Interviewer: What is the target, and where does the binder sit?

Designer: It is a RagB/SusD family nutrient uptake outer membrane protein from Prevotella, possibly just one domain. The site is a largely helical surface mixing aromatic and acidic side chains. All structures and binding effects here are computed, and none is measured.

Interviewer: The target sequence is: MYSAIKDYNIFISSAQNYGNANADSKADADLYAGEALCFRAYSYMELVRHFAKAYNAATASSDLGVPLVIAYNQLEKPHRATVAKVYEQIKADLDQAASLGIADKKGKLRSELVTADVLNMLYARYYLDTKNNEKAAEYAEKVINSEAEYVVSSNADYK

The starting 83-residue minibinder is: MSEEEEFEEEFREFLKVLFEEAEEFLELKKSGEEMSEEEEEAFGLFRATAKSVLRFLKLMVSDGLEGFKEYEEKVEEFLEALE

Predicted structure:
Amino acid sequence: MYSAIKDYNIFISSAQNYGNANADSKADADLYAGEALCFRAYSYMELVRHFAKAYNAATASSDLGVPLVIAYNQLEKPHRATVAKVYEQIKADLDQAASLGIADKKGKLRSELVTADVLNMLYARYYLDTKNNEKAAEYAEKVINSEAEYVVSSNADYK
Amino acid sequence: MSEEEEFEEEFREFLKVLFEEAEEFLELKKSGEEMSEEEEEAFGLFRATAKSVLRFLKLMVSDGLEGFKEYEEKVEEFLEALE
Repeated sequence: MYSAIKDYNIFISSAQNYGNANADSKADADLYAGEALCFRAYSYMELVRHFAKAYNAATASSDLGVPLVIAYNQLEKPHRATVAKVYEQIKADLDQAASLGIADKKGKLRSELVTADVLNMLYARYYLDTKNNEKAAEYAEKVINSEAEYVVSSNADYK
Repeated sequence: MSEEEEFEEEFREFLKVLFEEAEEFLELKKSGEEMSEEEEEAFGLFRATAKSVLRFLKLMVSDGLEGFKEYEEKVEEFLEALE
């Protein structure tokens, strides 16, 4: 898992630096950085779920999570961050991916592309893990409605 | 060294690591051994990452960075082999 995270860190930095230096390509480069931010958020959610206590609002700021490695040149793992800090980083990665264009990127969940549906599924999982069931349901419903809309459009084409 | 040359050199080093990782997964796949749950997850994430890298390489080549065309072809080739 951490070897994949190191690849994400390098790729995120590379794509954003390229986009900042190449204005005509910035929108596409930002999308690719956003995809890797989604992968990093997913990977940290898997790590914290397997190796730390479940999120508890009363204790998350002191419960030990997992080490956070988020710089492309970071070679050594720090000490374990708190559960709260790990989920803060996960949310920051999802928010950044959204702002880089993933929130408006079209495509079905099954399309093999990191799209708005993938991002919304990750938000739903994030909110479920952090015990916000209302927000979790809201984001899950966004994915369901997107899939239902696609099916209706396909049936219309047959008729 | 300009910022552009520094970027290109750093990204080539990243691609070298990515190719080494691809070879490891190809060897694992060719062995016929079943992957552990952890290996399957790492493999899925690697493939997803490599697809994002491929699109970035295509962007760079389309912008005129033709020195990256051979890397685009190599990434495309190993993604096909890993299917």

How do they meet?

Designer: Mainly through the binder's second helix, with help from its first. Binder Phe56 lies against target Phe11, Ser14, Ala15, Tyr18 and Tyr32, while binder Arg55 pairs with target Glu35.

Interviewer: Does mutating Gly44 to Asn and Lys51 to His make a better binder?

Designer: Yes, by prediction, and this becomes the working design. In the second helix, His51 rests against target Glu112, where lysine formed a salt bridge, so that charge pair seems dispensable. Position 44 has no lasting target contact either way, and neither mutation can take sole credit.

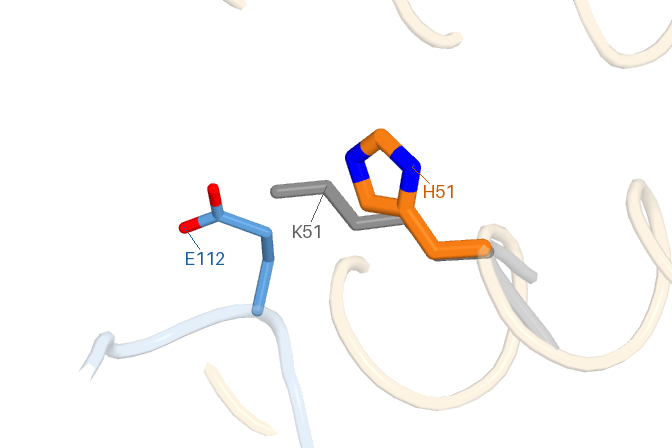
Binder Lys51 to His beside target Glu112, with the old side chain gray, the new one orange and target residues blue. These views use one predicted model apiece and draw its polar contacts as dashes; only those that persist from model to model count as bonds in the text.

Interviewer: What affinity change is expected from His51 to Arg, Phe56 to Lys and Leu59 to Met?

Designer: A large predicted decrease. No reliable bound arrangement emerges, so the new contacts are unknown. Phe56 and Leu59 both lie against target Tyr18 and Tyr32, and putting a charge in that aromatic patch is my main suspect.

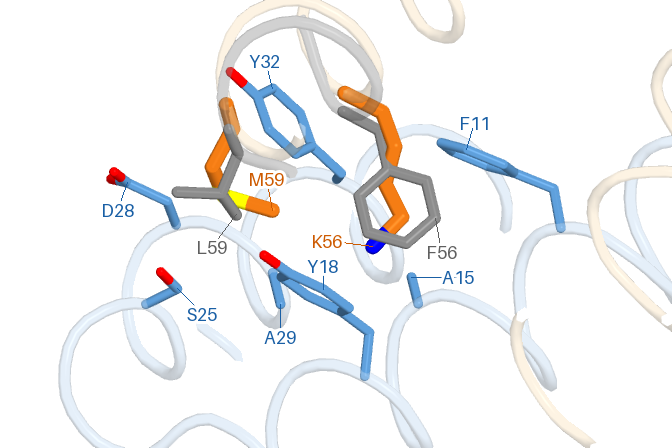
Binder Phe56 to Lys and Leu59 to Met, with target Phe11, Tyr18 and Tyr32.

Interviewer: Is Glu21 to Asp, Glu41 to Leu, Leu45 to Ile and Arg55 to His an upgrade?

Designer: No, it's a steep predicted downgrade. His55 still touches target Tyr32 but loses the salt bridge to Glu35, plausibly a costly loss. Leu41 gives up a hydrogen bond to target Tyr42, and Ile45 leaves that ring for Ala4, Tyr8 and Ser43. Asp21, in the first helix, remains near the like-charged target Asp7.

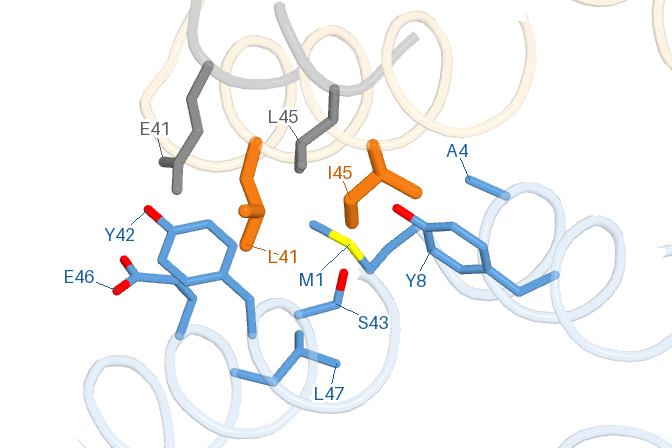
Binder Leu45 to Ile and Glu41 to Leu, with target Tyr8, Tyr42 and Glu46.

Interviewer: Summarise the consequence of Glu21 to Tyr with Leu65 to Phe.

Designer: Reduced binding, as modelled. Tyr21 replaces the charge repulsion with a hydrogen bond to target Ser3. In a binder loop, Phe65 settles against target Tyr18 and Asn22, where leucine only grazed Tyr18. These look like gains, so the contacts don't explain the result.

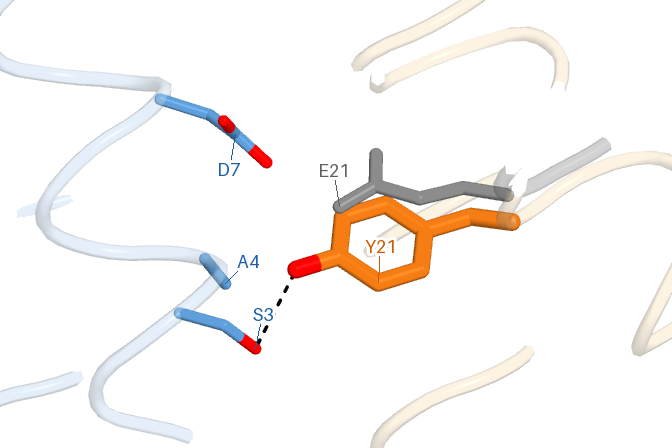
Binder Glu21 to Tyr, with target Ser3, Ala4 and Asp7.

Interviewer: True or false: Phe7 to Asn, Glu38 to Asp, Glu40 to Arg and Ser52 to Thr would outperform the working design.

Designer: True, the prediction improves, and all four carry forward. Thr52 keeps serine's hydrogen bond to target Glu35 and contact with Phe11, adding packing against Tyr32 and Glu35, probably thanks to its extra methyl. Binder Asn7 trades contact with target Ser14 and Tyr18 for a hydrogen bond to target Asn17. Positions 38 and 40 make no persistent contact. Individual contributions remain unresolved.

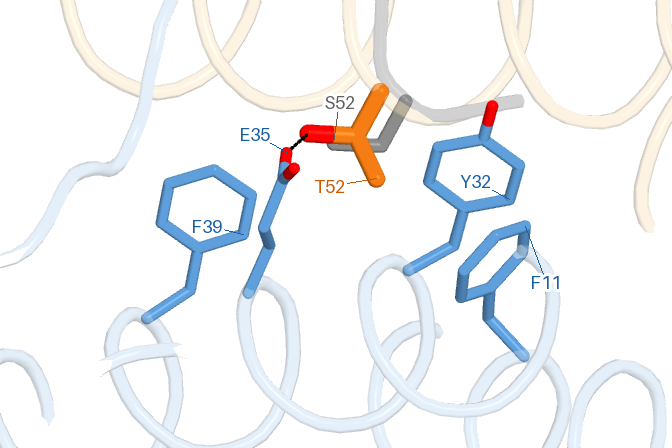
Binder Ser52 to Thr, with target Phe11, Tyr32 and Glu35.

Interviewer: Could Thr49 to Gln and Thr52 to Lys weaken the interaction?

Designer: Yes, they are predicted to weaken it greatly. Gln49 keeps target Tyr8 but loses Phe39. Lys52 reaches further, to target Ala36 and Phe39, yet drops the Glu35 hydrogen bond without forming a salt bridge. A long, charged side chain probably fits poorly among those rings.

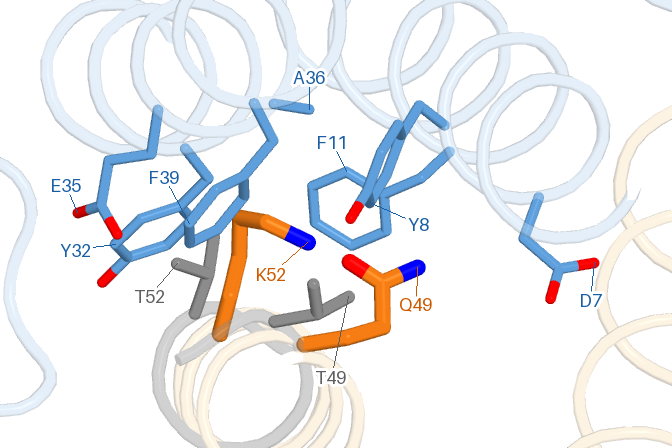
Binder Thr52 to Lys and Thr49 to Gln, with target Tyr8, Glu35 and Phe39.

Interviewer: Does Glu41 to Lys with Ala48 to Lys improve the binder?

Designer: No, predicted binding is about the same, so the working design stands. Lys41 turns repulsion from target Glu46 into a salt bridge but loses the Tyr42 hydrogen bond, and those effects may cancel. Lys48 touches target Phe39, as alanine does.

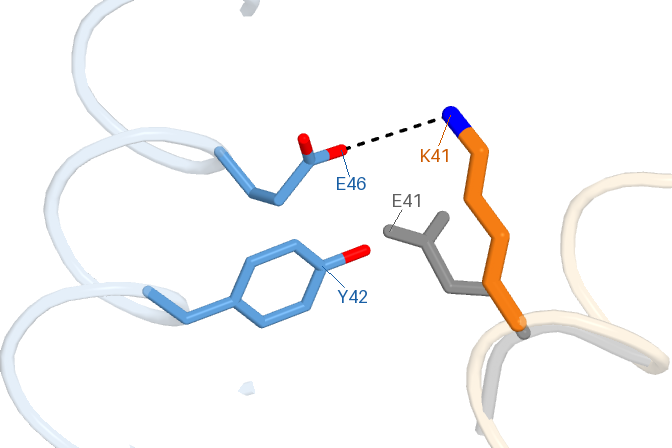
Binder Glu41 to Lys, with target Tyr42 and Glu46.

Interviewer: What do you expect for affinity from Val17 to Asn, Leu18 to Phe and Glu41 to Asn?

Designer: A predicted increase, making this the working design. Asn41 removes the repulsion from target Glu46, though it now only brushes Tyr42. Binder position 17 still just skims target Asp7, and position 18 stays off the interface. Elsewhere, binder His51 gains a hydrogen bond to target Glu112, and binder Asp63 packs against target Tyr18. The benefit may be partly indirect.

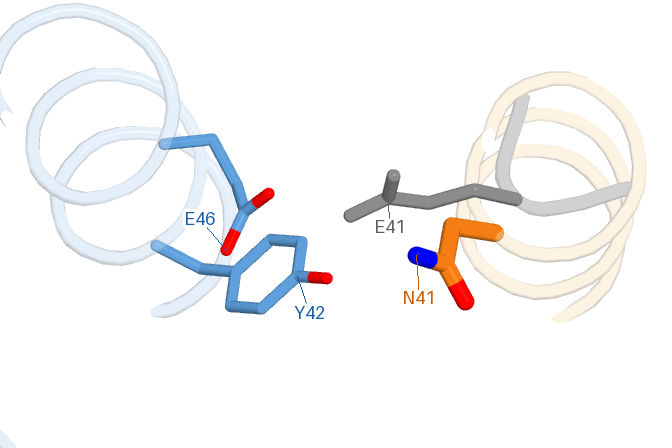
Binder Glu41 to Asn, with target Tyr42 and Glu46.

Interviewer: Is the candidate with Glu10 to Lys, Leu45 to Phe, Thr49 to Arg and Leu59 to Met an upgrade?

Designer: No, it's a predicted downgrade. Lys10 loses the hydrogen bond to target Tyr72, Arg49 loses the one to Tyr8, and Met59 no longer reaches Asp28. Phe45 adds contact with target Tyr8. Two enlarged side chains may crowd that ring, but the cause isn't isolated.

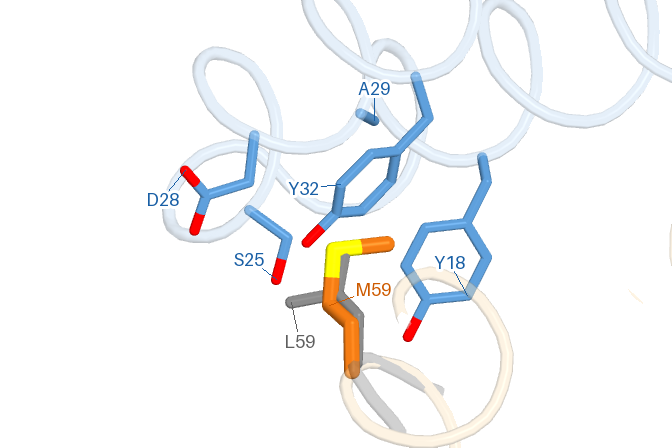
Binder Leu59 to Met, with target Tyr18, Asp28 and Tyr32.

Interviewer: Summarise the effect of Glu10 to Gly, Leu59 to Gln and Met60 to Leu.

Designer: Essentially unaltered predicted binding, so none is kept. Gly10 gives up target Tyr72, suggesting that contact is expendable. Gln59 packs less widely than leucine but forms hydrogen bonds to target Ser25 and Tyr32, perhaps compensating. Leu60 takes over methionine's contact with target Tyr18.

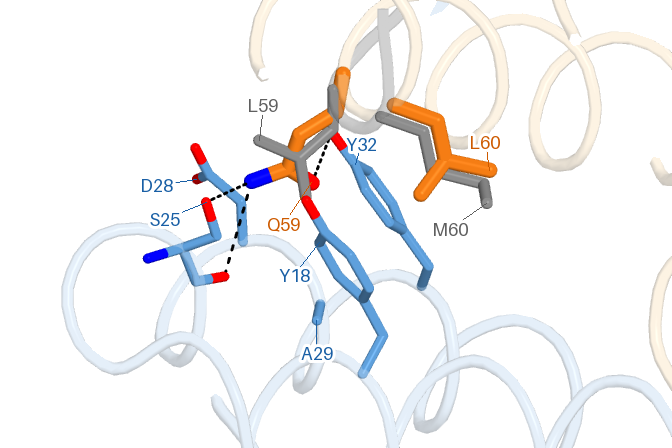
Binder Leu59 to Gln and Met60 to Leu, with target Tyr18, Ser25 and Tyr32.

Interviewer: True or false: binder Asn17 to Arg, Thr52 to Pro and Val53 to Phe would beat the working design.

Designer: False, it is predicted to fall far short. Arg17 gains a salt bridge to target Asp7, and Phe53 adds Tyr8 to valine's contact with target Phe11. But Pro52 loses the Glu35 hydrogen bond, and proline tends to distort helices. Binder Asn7 also leaves target Asn17, hinting at a shifted fit.

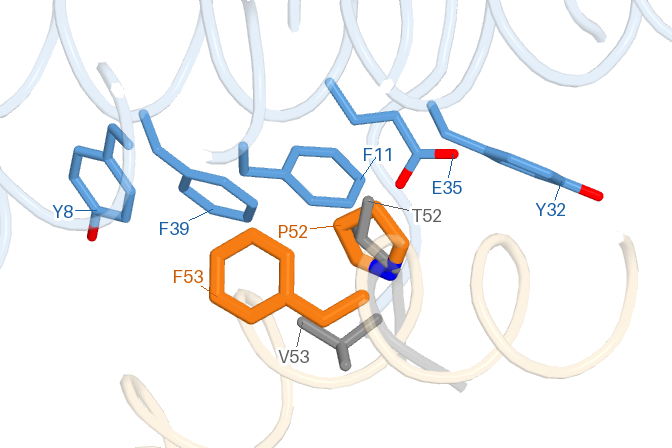
Binder Thr52 to Pro and Val53 to Phe, with target Tyr8, Phe11 and Glu35.

Interviewer: Could Glu21 to Asp with Thr49 to Ser weaken binding?

Designer: Unlikely; it is expected to stay similar, and the working design remains. Asp21 preserves the like charge near target Asp7. Ser49 keeps target Phe39 but lets go of Tyr8, and binder His51 loses its hydrogen bond to target Glu112. Neither bond looks essential, so the earlier trouble with substitutions at 49 may reflect bulk or their companion mutations.

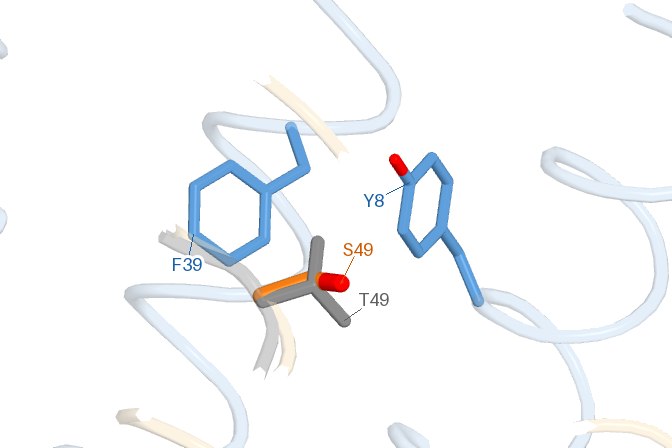
Binder Thr49 to Ser, with target Tyr8 and Phe39.

Interviewer: Does changing binder Phe11 to Lys, Phe14 to Met, Arg47 to Phe and Met60 to Tyr help?

Designer: No, predicted binding is much worse. Both first-helix phenylalanines rest on the target's own Phe11, and neither replacement does. Phe47 abandons arginine's salt bridge to target Glu112, while Tyr60 still meets target Tyr18. Losing the aromatic cluster, the charge pair or both could explain it.

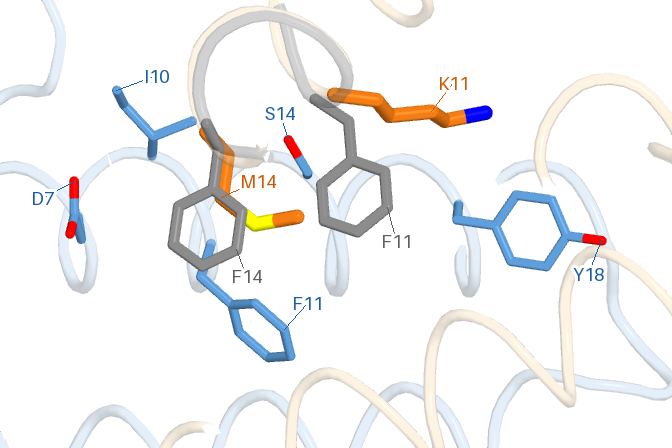
Binder Phe14 to Met and Phe11 to Lys, with target Ile10, Phe11 and Ser14.

Interviewer: What affinity change is expected from Glu10 to Gly, Glu23 to Gln and His51 to Phe?

Designer: None to speak of in the prediction, so they aren't adopted. Phe51 exchanges the hydrogen bond with target Glu112 for packing on Ser111 and Leu113, apparently an even trade. Gly10 again loses the bond to target Tyr72, and position 23 stays clear of the target.

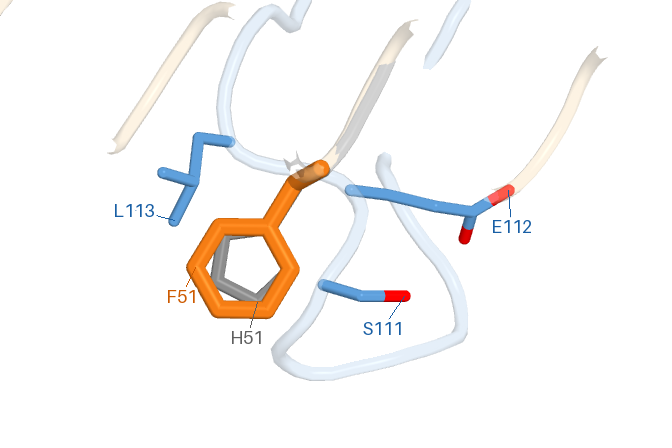
Binder His51 to Phe, with target Ser111, Glu112 and Leu113.

Interviewer: Is Leu45 to Glu, Thr49 to Leu, Phe56 to Val and Met60 to Trp an upgrade?

Designer: No, it's a severe predicted downgrade, with no trustworthy docking to inspect. Valine probably cannot fill Phe56's space, and Glu45 puts a charge where leucine meets target Phe39 and Tyr42. The larger residues at 49 and 60 could also contribute.

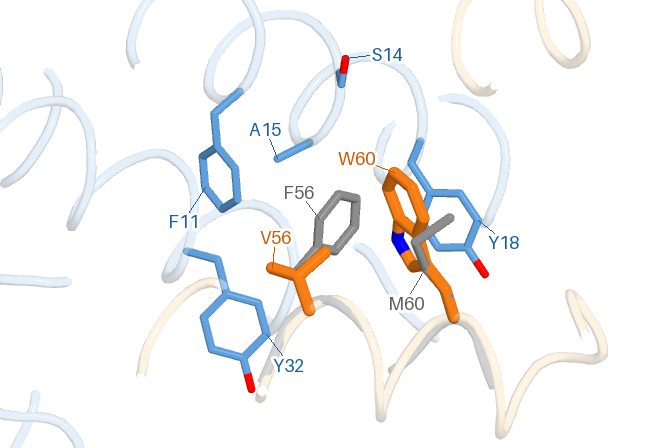
Binder Phe56 to Val and Met60 to Trp, with target Phe11, Tyr18 and Tyr32.

Interviewer: Which design is best overall?

Designer: The working design, whose predicted binding is far better than the start's, with a confidently modelled interface. It carries Asn7, Asn17, Phe18, Asp38, Arg40, Asn41, Asn44, His51 and Thr52.

Its sequence is: MSEEEENEEEFREFLKNFFEEAEEFLELKKSGEEMSEDERNAFNLFRATAHTVLRFLKLMVSDGLEGFKEYEEKVEEFLEALE

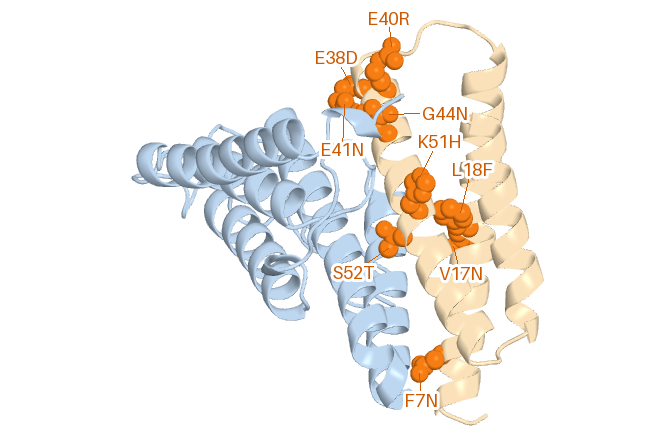
The final complex, with the target pale blue, the binder pale orange and side chains that differ from the start as orange spheres.

Interviewer: What does this target want from a binder?

Designer: With the caveat that mutations came in groups, the predictions favor binder Phe11, Phe14 and Phe56 around target Phe11, and Leu45 against target Phe39 and Tyr42. They favor small hydroxyl-bearing residues at binder positions 49 and 52, with Thr52 bonding to target Glu35, and arginines at 47 and 55 facing target Glu112 and Glu35. Binder positions 10, 41, 51, 59 and 60 allow some variety. The models argue against charges in the aromatic patches, bulk at 49, lysine or proline at 52, and replacing Phe56.